# A nanobody on the strand face of a Klebsiella OB-fold protein

The target is an OB-fold protein from Klebsiella, and the sequence here may be only one of its domains. The binder covers a face built from the edges of several strands and a neighboring loop. The strands offer a greasy middle, with leucine, isoleucine, valine and tryptophan side chains, bordered by charged glutamate and lysine. The loop adds a phenylalanine, an arginine and some small polar residues.

Target sequence: LRMNMMISYQELVRTFPSSLSEFSAQEIFDAYSANTVAADKQFKGKWLIISGKVGDINTDITNSAYVAFSVDDSFNSPQASFIESEEDKLANLRQGQYVKAICIGNGDIAKTPMLKNCTLVE

The binder is a nanobody, a single antibody domain that reaches its target mainly through three loops, CDR1, CDR2 and CDR3. Residues are numbered sequentially along each chain, not by an antibody scheme.

Starting nanobody sequence: QVQLVESGGGSVQAGGSLRLSCAASGNTSSILIMGWFRQAPGKEREGVAALITKVLVTYYADSVKGRFTVSLDNAKNTVYLQMNSLKPEDTALYYCAAKVLRSGRSIYNFSDMDYWGQGTQVTVSA

Folding the sequences together gives this model.
Amino acid sequence: LRMNMMISYQELVRTFPSSLSEFSAQEIFDAYSANTVAADKQFKGKWLIISGKVGDINTDITNSAYVAFSVDDSFNSPQASFIESEEDKLANLRQGQYVKAICIGNGDIAKTPMLKNCTLVE
Amino acid sequence: QVQLVESGGGSVQAGGSLRLSCAASGNTSSILIMGWFRQAPGKEREGVAALITKVLVTYYADSVKGRFTVSLDNAKNTVYLQMNSLKPEDTALYYCAAKVLRSGRSIYNFSDMDYWGQGTQVTVSA
């Protein structure tokens, strides 16, 4: 009875949160490098702000635009996939530019942290 | 720097509906989170619904899920709270609140909002 009237399943699982946390790209990278299970508990499925310097801007196999953030000595730079409406803004970013984005943590691929549904925060 | 003005409160019988509005003015582009809070007599203020403006993600207190809907009209800088299936326990002074993005801030607490409206009374009779 309690949830029959909800608009969507996504709304059904969301509770009123206490905070929205910001993490640097380096912090997220360090967490996944240390322990992917612990990092998933911290980030996966949660809305967060990621901040850092743009390392690369590209498209993935699905044609979704993403930013790879610069981190220390890593092939495993965190990758943030952006929503389609943000593509024009991403086209104007430069390597080395400092940005903040609000994203959902999306686990890792071989210790490369993944984030999705990102929007630049302005 | 941000002003919030609530409207739409009133009296309604249980089972009824009301729509609250919160018009934001001033430096509205800096707003990261908008939310609705309420305080009933003798109780602590509680969060009701919140919206992260940049991604339009919504959150609800368990007590209002399925009955209340928060939404944003960006063109008017106005957030709404549609309240359906109202119950006497929804009686409270309802506040709109906003949290702004700030340089160097690493935690954005939903309960520690930066700007608050004056409140609008909602009264639900049995």

Everything said here about structure and binding comes from computation; none of it has been measured in a laboratory.

In the starting model, the binder's CDR1 places Leu32 on the target's Leu20. From CDR2, Ala50 meets the target's Phe16, Ile52 meets Leu20 and Ile102, Val55 sits against Trp47 and Ile102, Val57 also touches Trp47, and Tyr59 lies on Pro17. In CDR3, Leu101 rests on the target's Val121, while Ser106, Tyr108 and Phe110 form backbone-to-backbone hydrogen bonds with Glu22, Leu20 and Ser18. The side chain of Tyr108 also covers the target's Leu20 and Ile49, and that of Phe110 spans Phe16 through Leu20, apart from Pro17. This design is the first current lead.

## Trial 1: leucine in place of Tyr59, asparagine in place of Phe110

Together these substitutions are predicted to be very harmful, and the current lead stays. Tyr59 had been lying on the target's Pro17, and Phe110 on its Phe16, Ser18, Ser19 and Leu20. With both changed, the model gives no trustworthy placement, so the new contacts cannot be read. A likely contributor is the loss of the large aromatic ring at 110, since asparagine is smaller and polar, but the pair is not separated.

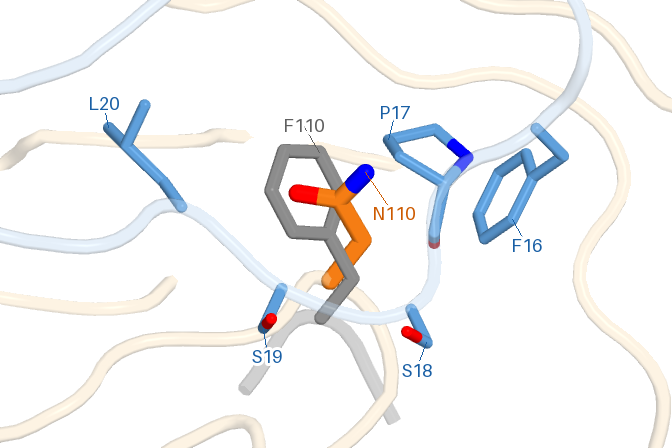
Asparagine in place of the binder's Phe110 (old side chain gray, new one orange, target residues blue), laid onto the earlier pose near the target's Phe16, Ser18, Ser19 and Leu20. Only one of the repeated predictions is pictured each time, with dashes for its possible hydrogen bonds; the text counts only contacts that most of the models share.

## Trial 2: phenylalanine in place of Tyr59, proline in place of Arg102

This pair is expected to be a weaker binder than the current lead, which is kept. Tyr59 covers the target's Pro17, and phenylalanine preserves the ring while dropping the hydroxyl. Arg102, in CDR3, makes only marginal contact with the target's Lys100. Proline removes its charge and stiffens the backbone, which may disturb the loop. The variant's position is too uncertain to say which change matters.

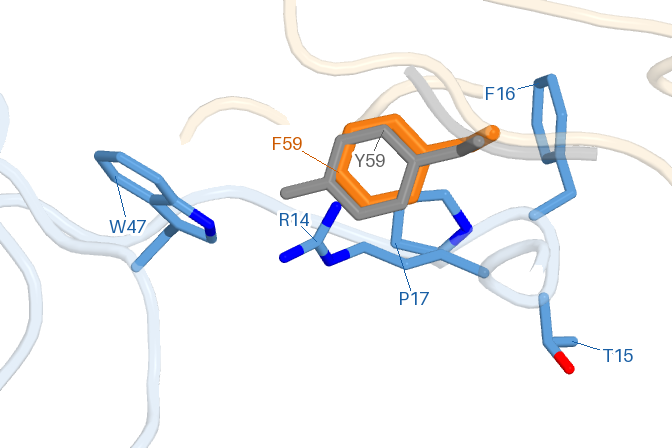
Phenylalanine in place of the binder's Tyr59, with the target's Phe16, Pro17 and Trp47 among the residues drawn.

## Trial 3: lysine in place of Leu32, leucine in place of Arg102

The two substitutions are predicted to be harmful by a wide margin, leaving the current lead unchanged. Leu32 had packed against the target's Leu20; Arg102 had scarcely met Lys100. The model cannot place the variant reliably. Putting a positive charge where a greasy side chain met a leucine is a plausible cost, though the change at 102 came with it.

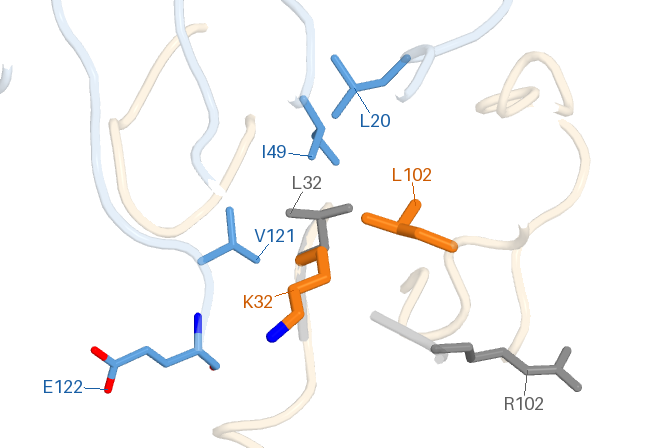
Lysine in place of the binder's Leu32 and leucine in place of Arg102, laid onto the earlier pose near the target's Leu20, Ile49, Val121 and Glu122.

## Trial 4: leucine in place of Tyr59, tyrosine in place of Leu101

Here the result is expected to be a weaker binder, so the current lead remains. Tyrosine at 101 looks productive on its own terms: it keeps the old contact with the target's Val121 and adds packing and a hydrogen bond to Lys100. At 59, however, the tyrosine's contact with Pro17 gives way to a faint touch on Phe16. Perhaps the smaller, non-aromatic leucine costs more than the new tyrosine returns, but the pair leaves that open.

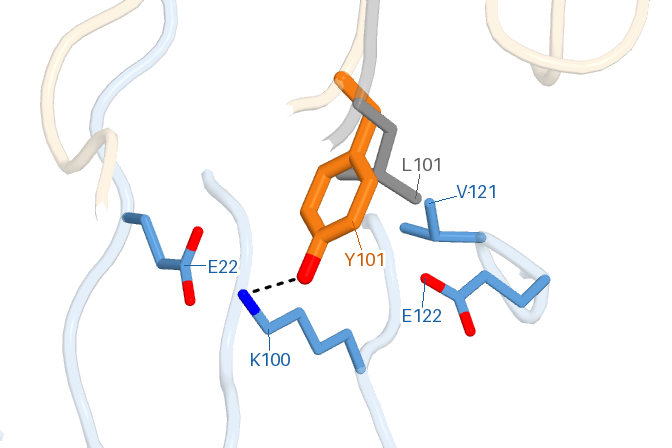
Tyrosine in place of the binder's Leu101, beside the target's Lys100 and Val121.

## Trial 5: alanine in place of Val57, threonine in place of Ile107

This pair is predicted to be helpful, and it becomes the current lead. Alanine at 57 still touches the target's Trp47, as valine did. Threonine at 107 packs on Ser21, where isoleucine had only grazed Ser19 and Leu20. The unchanged Arg105 also gains a side-chain hydrogen bond to the backbone of the target's Glu22. Valine's extra bulk at 57 may simply not be needed, but neither substitution can be credited separately.

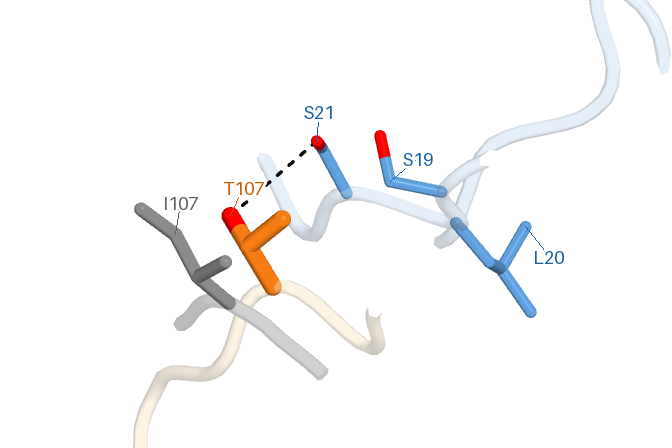
Threonine in place of the binder's Ile107, near the target's Ser19, Leu20 and Ser21.

## Trial 6: methionine in place of Ala50, phenylalanine in place of Ala57, leucine in place of Thr107

The triple substitution is predicted to be severely harmful; the current lead does not move. Before it, Ala50 met the target's Phe16, Ala57 met Trp47, and Thr107 met Ser21. Afterward no dependable arrangement emerges. The two CDR2 alanines both give way to much larger side chains, so crowding is a reasonable suspicion, although leucine at 107 may share the blame.

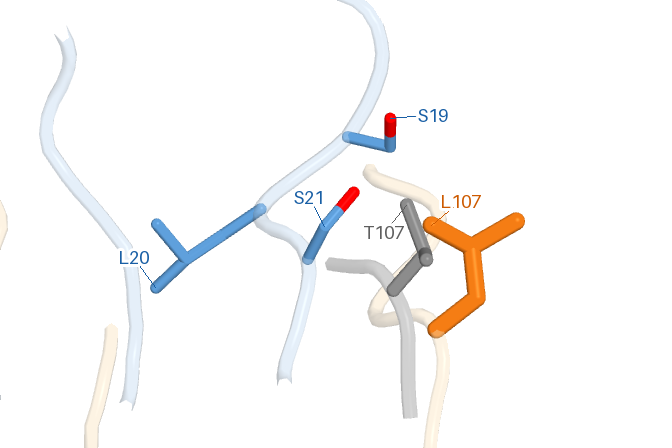
Leucine in place of the binder's Thr107, near the target's Ser19, Leu20 and Ser21.

## Trial 7: leucine in place of Ala57, lysine in place of Ser106, arginine in place of Asn109

Taken together, these are predicted to be harmless, with no real change in binding, and the current lead is retained. Leucine at 57 still covers the target's Trp47, and arginine at 109 brushes Ser18 and Ser19 just as asparagine did. Lysine at 106 preserves the backbone bond with Glu22 and adds a salt bridge with Glu27, a natural match of opposite charges. Meanwhile Arg105 loses its contacts with Glu22, and the backbone of Gly104 loses its hydrogen bond to Lys100. The gain and losses may roughly cancel.

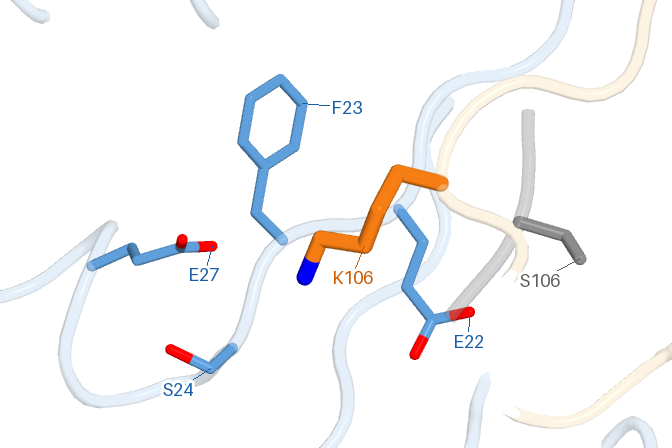
Lysine in place of the binder's Ser106, facing the target's Glu22 and Glu27.

## Trial 8: glutamine in place of Val55, glycine in place of Ser111

This combination is predicted to be very harmful, and the current lead holds. Val55 had been sitting against the target's Trp47 and Ile102, while Ser111 made slight contact with Arg14 and Pro17. The new complex has no reliable geometry. Polar glutamine is probably a poor exchange for valine between two greasy partners, though the glycine cannot be cleared.

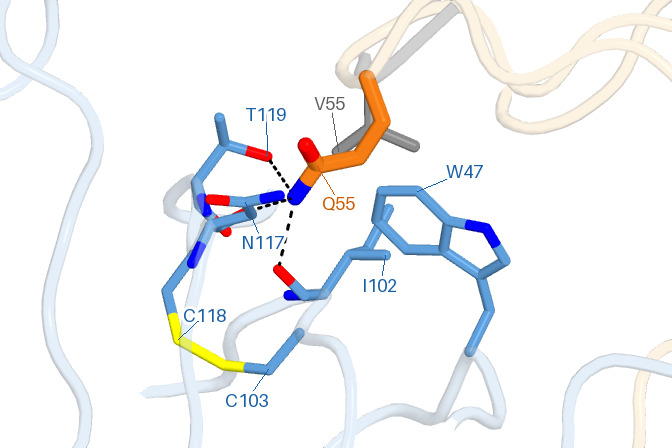
Glutamine in place of the binder's Val55, near the target's Trp47 and Ile102.

## Trial 9: isoleucine in place of Val55, phenylalanine in place of Ser106

The pair is expected to be a weaker binder, and the current lead carries on. Yet isoleucine keeps both of valine's partners, the target's Trp47 and Ile102, and phenylalanine keeps the backbone bond with Glu22. The backbone of the binder's Arg102 even gains a hydrogen bond to Lys100. These contacts do not explain the predicted loss.

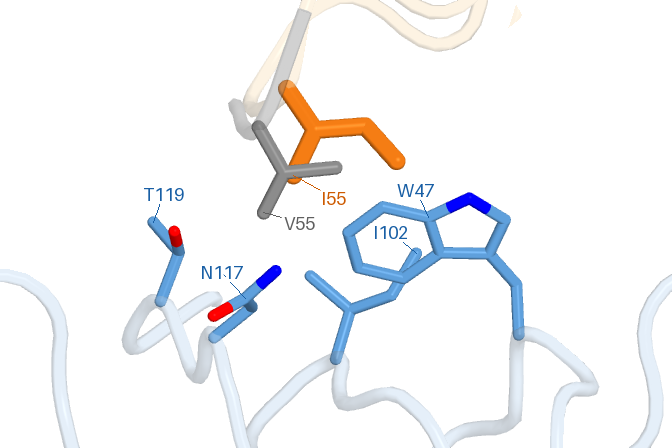
Isoleucine in place of the binder's Val55, against the target's Trp47 and Ile102.

## Trial 10: asparagine in place of Leu101, asparagine in place of Phe110

Both substitutions together are predicted to be harmful, so nothing is carried forward. Asparagine at 101 keeps contact with the target's Val121 and adds a hydrogen bond to Lys100. At 110, the aromatic packing on Ser18, Ser19 and Leu20 disappears, as does the backbone pairing with Ser18. The whole binder shifts: Ile33 now reaches Leu20 in place of Leu32, Tyr108 leans on Glu22, and Arg105 and Ser106 lose their hydrogen bonds with Glu22. Losing the ring at 110 may loosen the placement, though both changes are present.

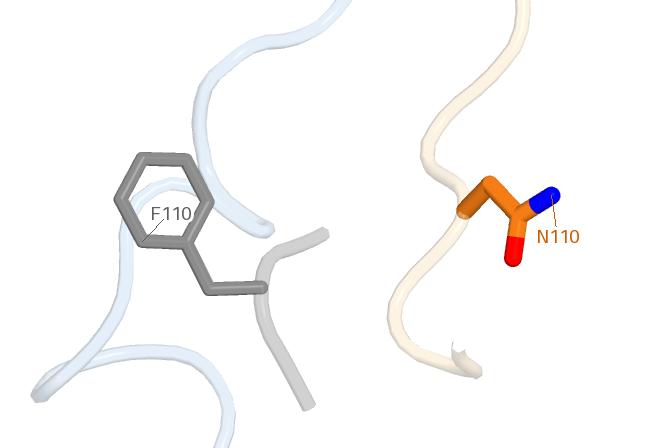
Asparagine in place of the binder's Phe110, with the old binder laid onto the new pose and no target residues drawn.

## Trial 11: valine in place of Ile52, arginine in place of Leu101

The outcome is expected to be a weaker binder, and the current lead stands. Valine still meets the target's Leu20 and arginine still meets Val121, but the neighboring Leu32 loses its own contact with Leu20. A charged side chain is likely a less comfortable partner for Val121 than leucine, while valine is slightly smaller than isoleucine. Their separate effects are unknown.

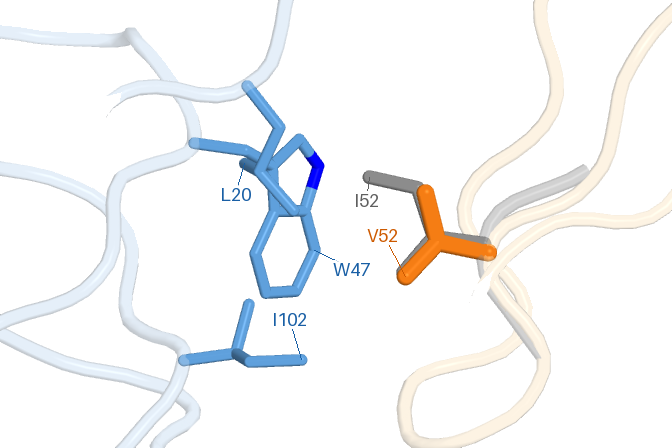
Valine in place of the binder's Ile52, near the target's Leu20, Trp47 and Ile102.

## Trial 12: valine in place of Leu32, glutamine in place of Val55

This pair is predicted to be harmful to a large degree, leaving the current lead as it is. Leu32 had covered the target's Leu20, and Val55 had covered Trp47 and Ile102. The variant cannot be positioned with confidence. Glutamine again brings polarity to a greasy spot, which probably hurts; the shorter valine at 32 may add to it.

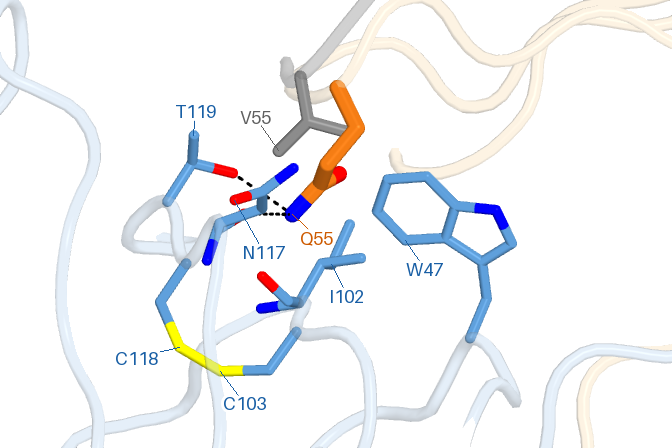
Glutamine in place of the binder's Val55, with the target's Trp47, Ile102 and Thr119 among the residues drawn.

## Trial 13: isoleucine in place of Ala50, leucine in place of Tyr59

Together they are expected to be a weaker binder than the current lead, which is retained. Isoleucine at 50 keeps the contact with the target's Phe16. At 59, tyrosine in this lead had packed on Phe16 and Ser18, and leucine manages only a light touch on Phe16. The loss of the broader aromatic side chain is the more visible change, though not an isolated one.

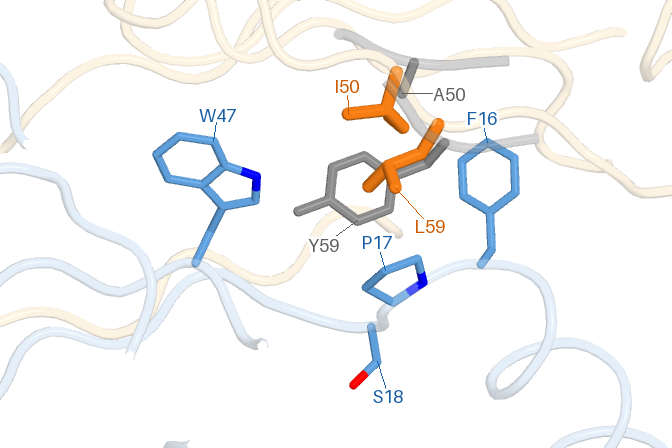
Isoleucine in place of the binder's Ala50 and leucine in place of Tyr59, near the target's Phe16, Pro17 and Ser18.

## Trial 14: isoleucine in place of Val100, serine in place of Arg105, aspartate in place of Ser111

The triple substitution is predicted to be helpful and becomes the current lead. Position 100 has no steady target contact before or after. Arg105 gives up a hydrogen bond to the backbone of the target's Glu22 and a salt bridge with Glu27; serine barely reaches Glu22. The backbone of Gly104 also loses its bond to Lys100. Aspartate at 111 makes light contact with Arg14, Thr15 and Phe16. Its negative charge near Arg14 is a plausible benefit, but the three changes are not separated.

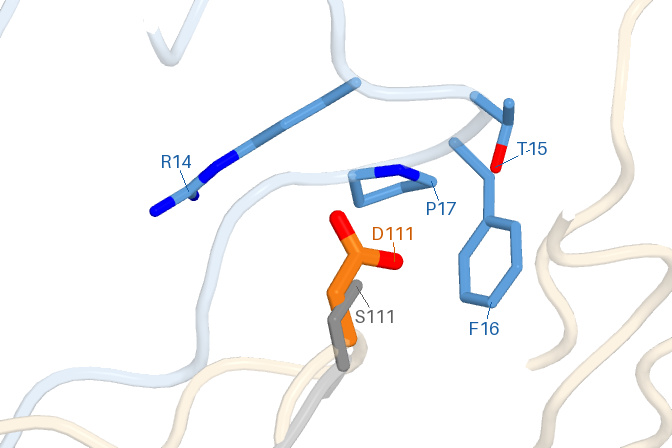
Aspartate in place of the binder's Ser111, near the target's Arg14, Thr15 and Phe16.

## Trial 15: glycine in place of Leu56, isoleucine in place of Thr107

This pair is predicted to be helpful, and it takes over as the current lead. Position 56 has no steady contact with the target in either form. At 107 the original isoleucine returns: threonine's hydrogen bond to the target's Ser21 is exchanged for packing on Ser19. Ile52 also loses its contact with Trp47. The listed contacts do not account for the gain, and position 107 has now changed in both directions within improved combinations.

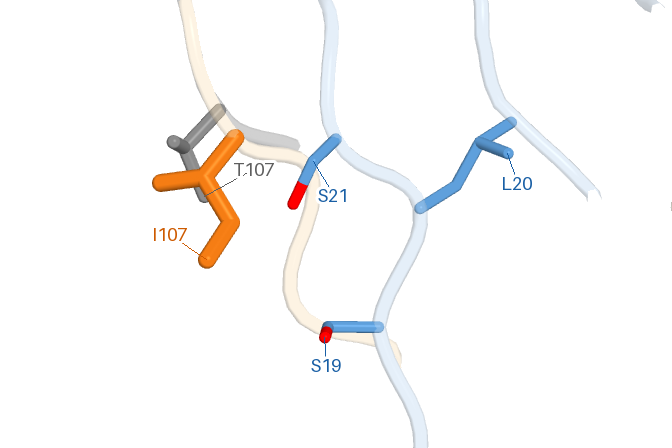
Isoleucine in place of the binder's Thr107, near the target's Ser19, Leu20 and Ser21.

## Trial 16: isoleucine in place of Leu32, aspartate in place of Ser103

Both substitutions together are predicted to be very harmful, and the current lead is kept. Leu32 had packed on the target's Leu20, whereas Ser103 had no steady partner. No reliable pose follows. Isoleucine is as greasy as leucine but branches differently, and aspartate introduces a charge; the contacts cannot say which is responsible.

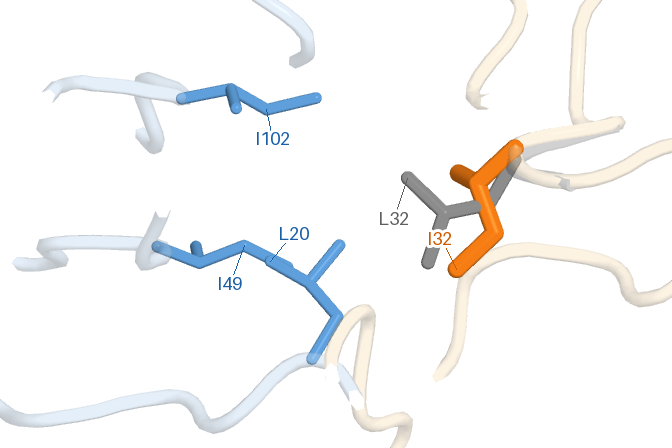
Isoleucine in place of the binder's Leu32, laid onto the earlier pose near the target's Leu20, Ile49 and Ile102.

## Trial 17: histidine in place of Tyr59, phenylalanine in place of Ile107

The pair is predicted to be harmful by a large margin, so the current lead is unchanged. Tyr59 had been packing on the target's Ser18 and Ile107 on Ser19. The model finds no placement worth trusting. Histidine is smaller and more polar than tyrosine, and phenylalanine is bulkier than isoleucine, so either could upset the fit.

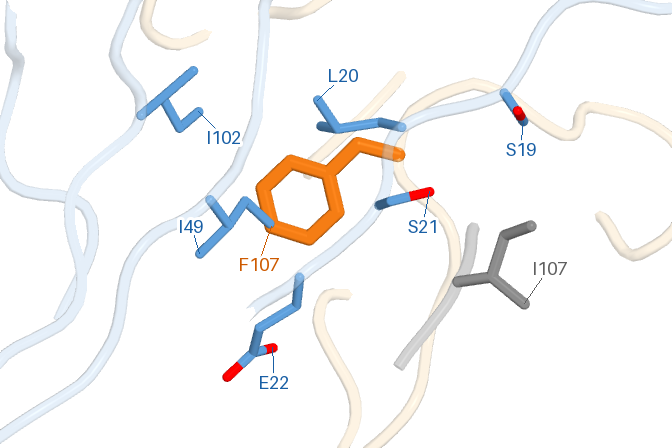
Phenylalanine in place of the binder's Ile107, laid onto the earlier pose near the target's Ser19, Leu20, Ser21 and Ile49.

## The final design

The lead from trial 15 is the overall best, and it is predicted to bind far more strongly than the starting nanobody. It differs at five positions: glycine at 56, alanine at 57, isoleucine at 100, serine at 105 and aspartate at 111. Position 107 is back to its original isoleucine. The final interface is modelled with confidence, and in it Asp111 forms a salt bridge with the target's Arg14 and packs on Phe16.

Final nanobody sequence: QVQLVESGGGSVQAGGSLRLSCAASGNTSSILIMGWFRQAPGKEREGVAALITKVGATYYADSVKGRFTVSLDNAKNTVYLQMNSLKPEDTALYYCAAKILRSGSSIYNFDDMDYWGQGTQVTVSA

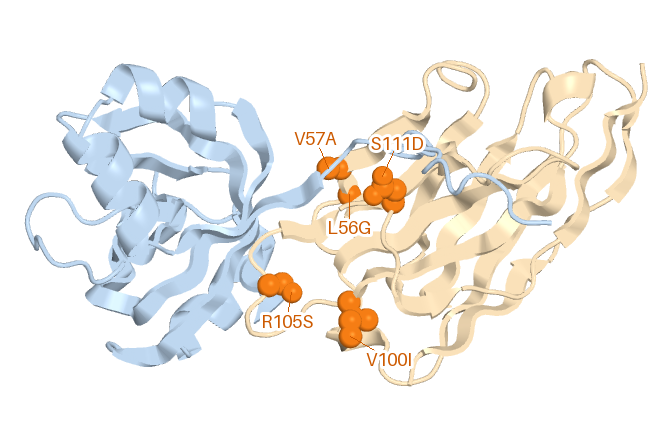
The whole final complex, with the target in pale blue, the binder in pale orange and the side chains that differ from the start as orange spheres.

## What this target wants from a binder

The predictions favor a greasy core. Leucine at binder position 32, against the target's Leu20, and valine at 55, against Trp47 and Ile102, are the safest choices. Every combination that replaces either one fares worse, most sharply with lysine, valine or isoleucine at 32 and glutamine at 55. Isoleucine at 52 and leucine at 101 also look worth keeping, although their replacements were always tested with partners, and extra polar contacts from 101 to the target's Lys100 never come with a predicted gain.

Around the target's Phe16 to Leu20 stretch, the predictions favor aromatic side chains: phenylalanine at 110, with its backbone bond to Ser18, and tyrosine at 59. Asparagine at 110 loses in both pairings, and leucine, phenylalanine and histidine at 59 all sit in weaker combinations. CDR2 appears to want small residues at 50 and 57. Alanine serves at both, while leucine at 57 is tolerated in a neutral combination and phenylalanine appears only in a very poor one.

CDR3's backbone pairing with the target's Glu22 and Leu20, through Ser106 and Tyr108, is part of the final interface, yet keeping the Glu22 bond does not guarantee a gain. Position 107 accepts isoleucine or threonine in improved designs, but leucine and phenylalanine occur only in much weaker ones. Near the target's Arg14, aspartate at 111 is a sensible choice on charge, with its individual value still unproven. The arginine at 105 seems dispensable despite its contacts with Glu22 and Glu27, which is a useful caution: more visible contacts do not necessarily mean stronger predicted binding. The clearest things to avoid are polar or charged side chains in the greasy core and the loss of the aromatic ring at 110.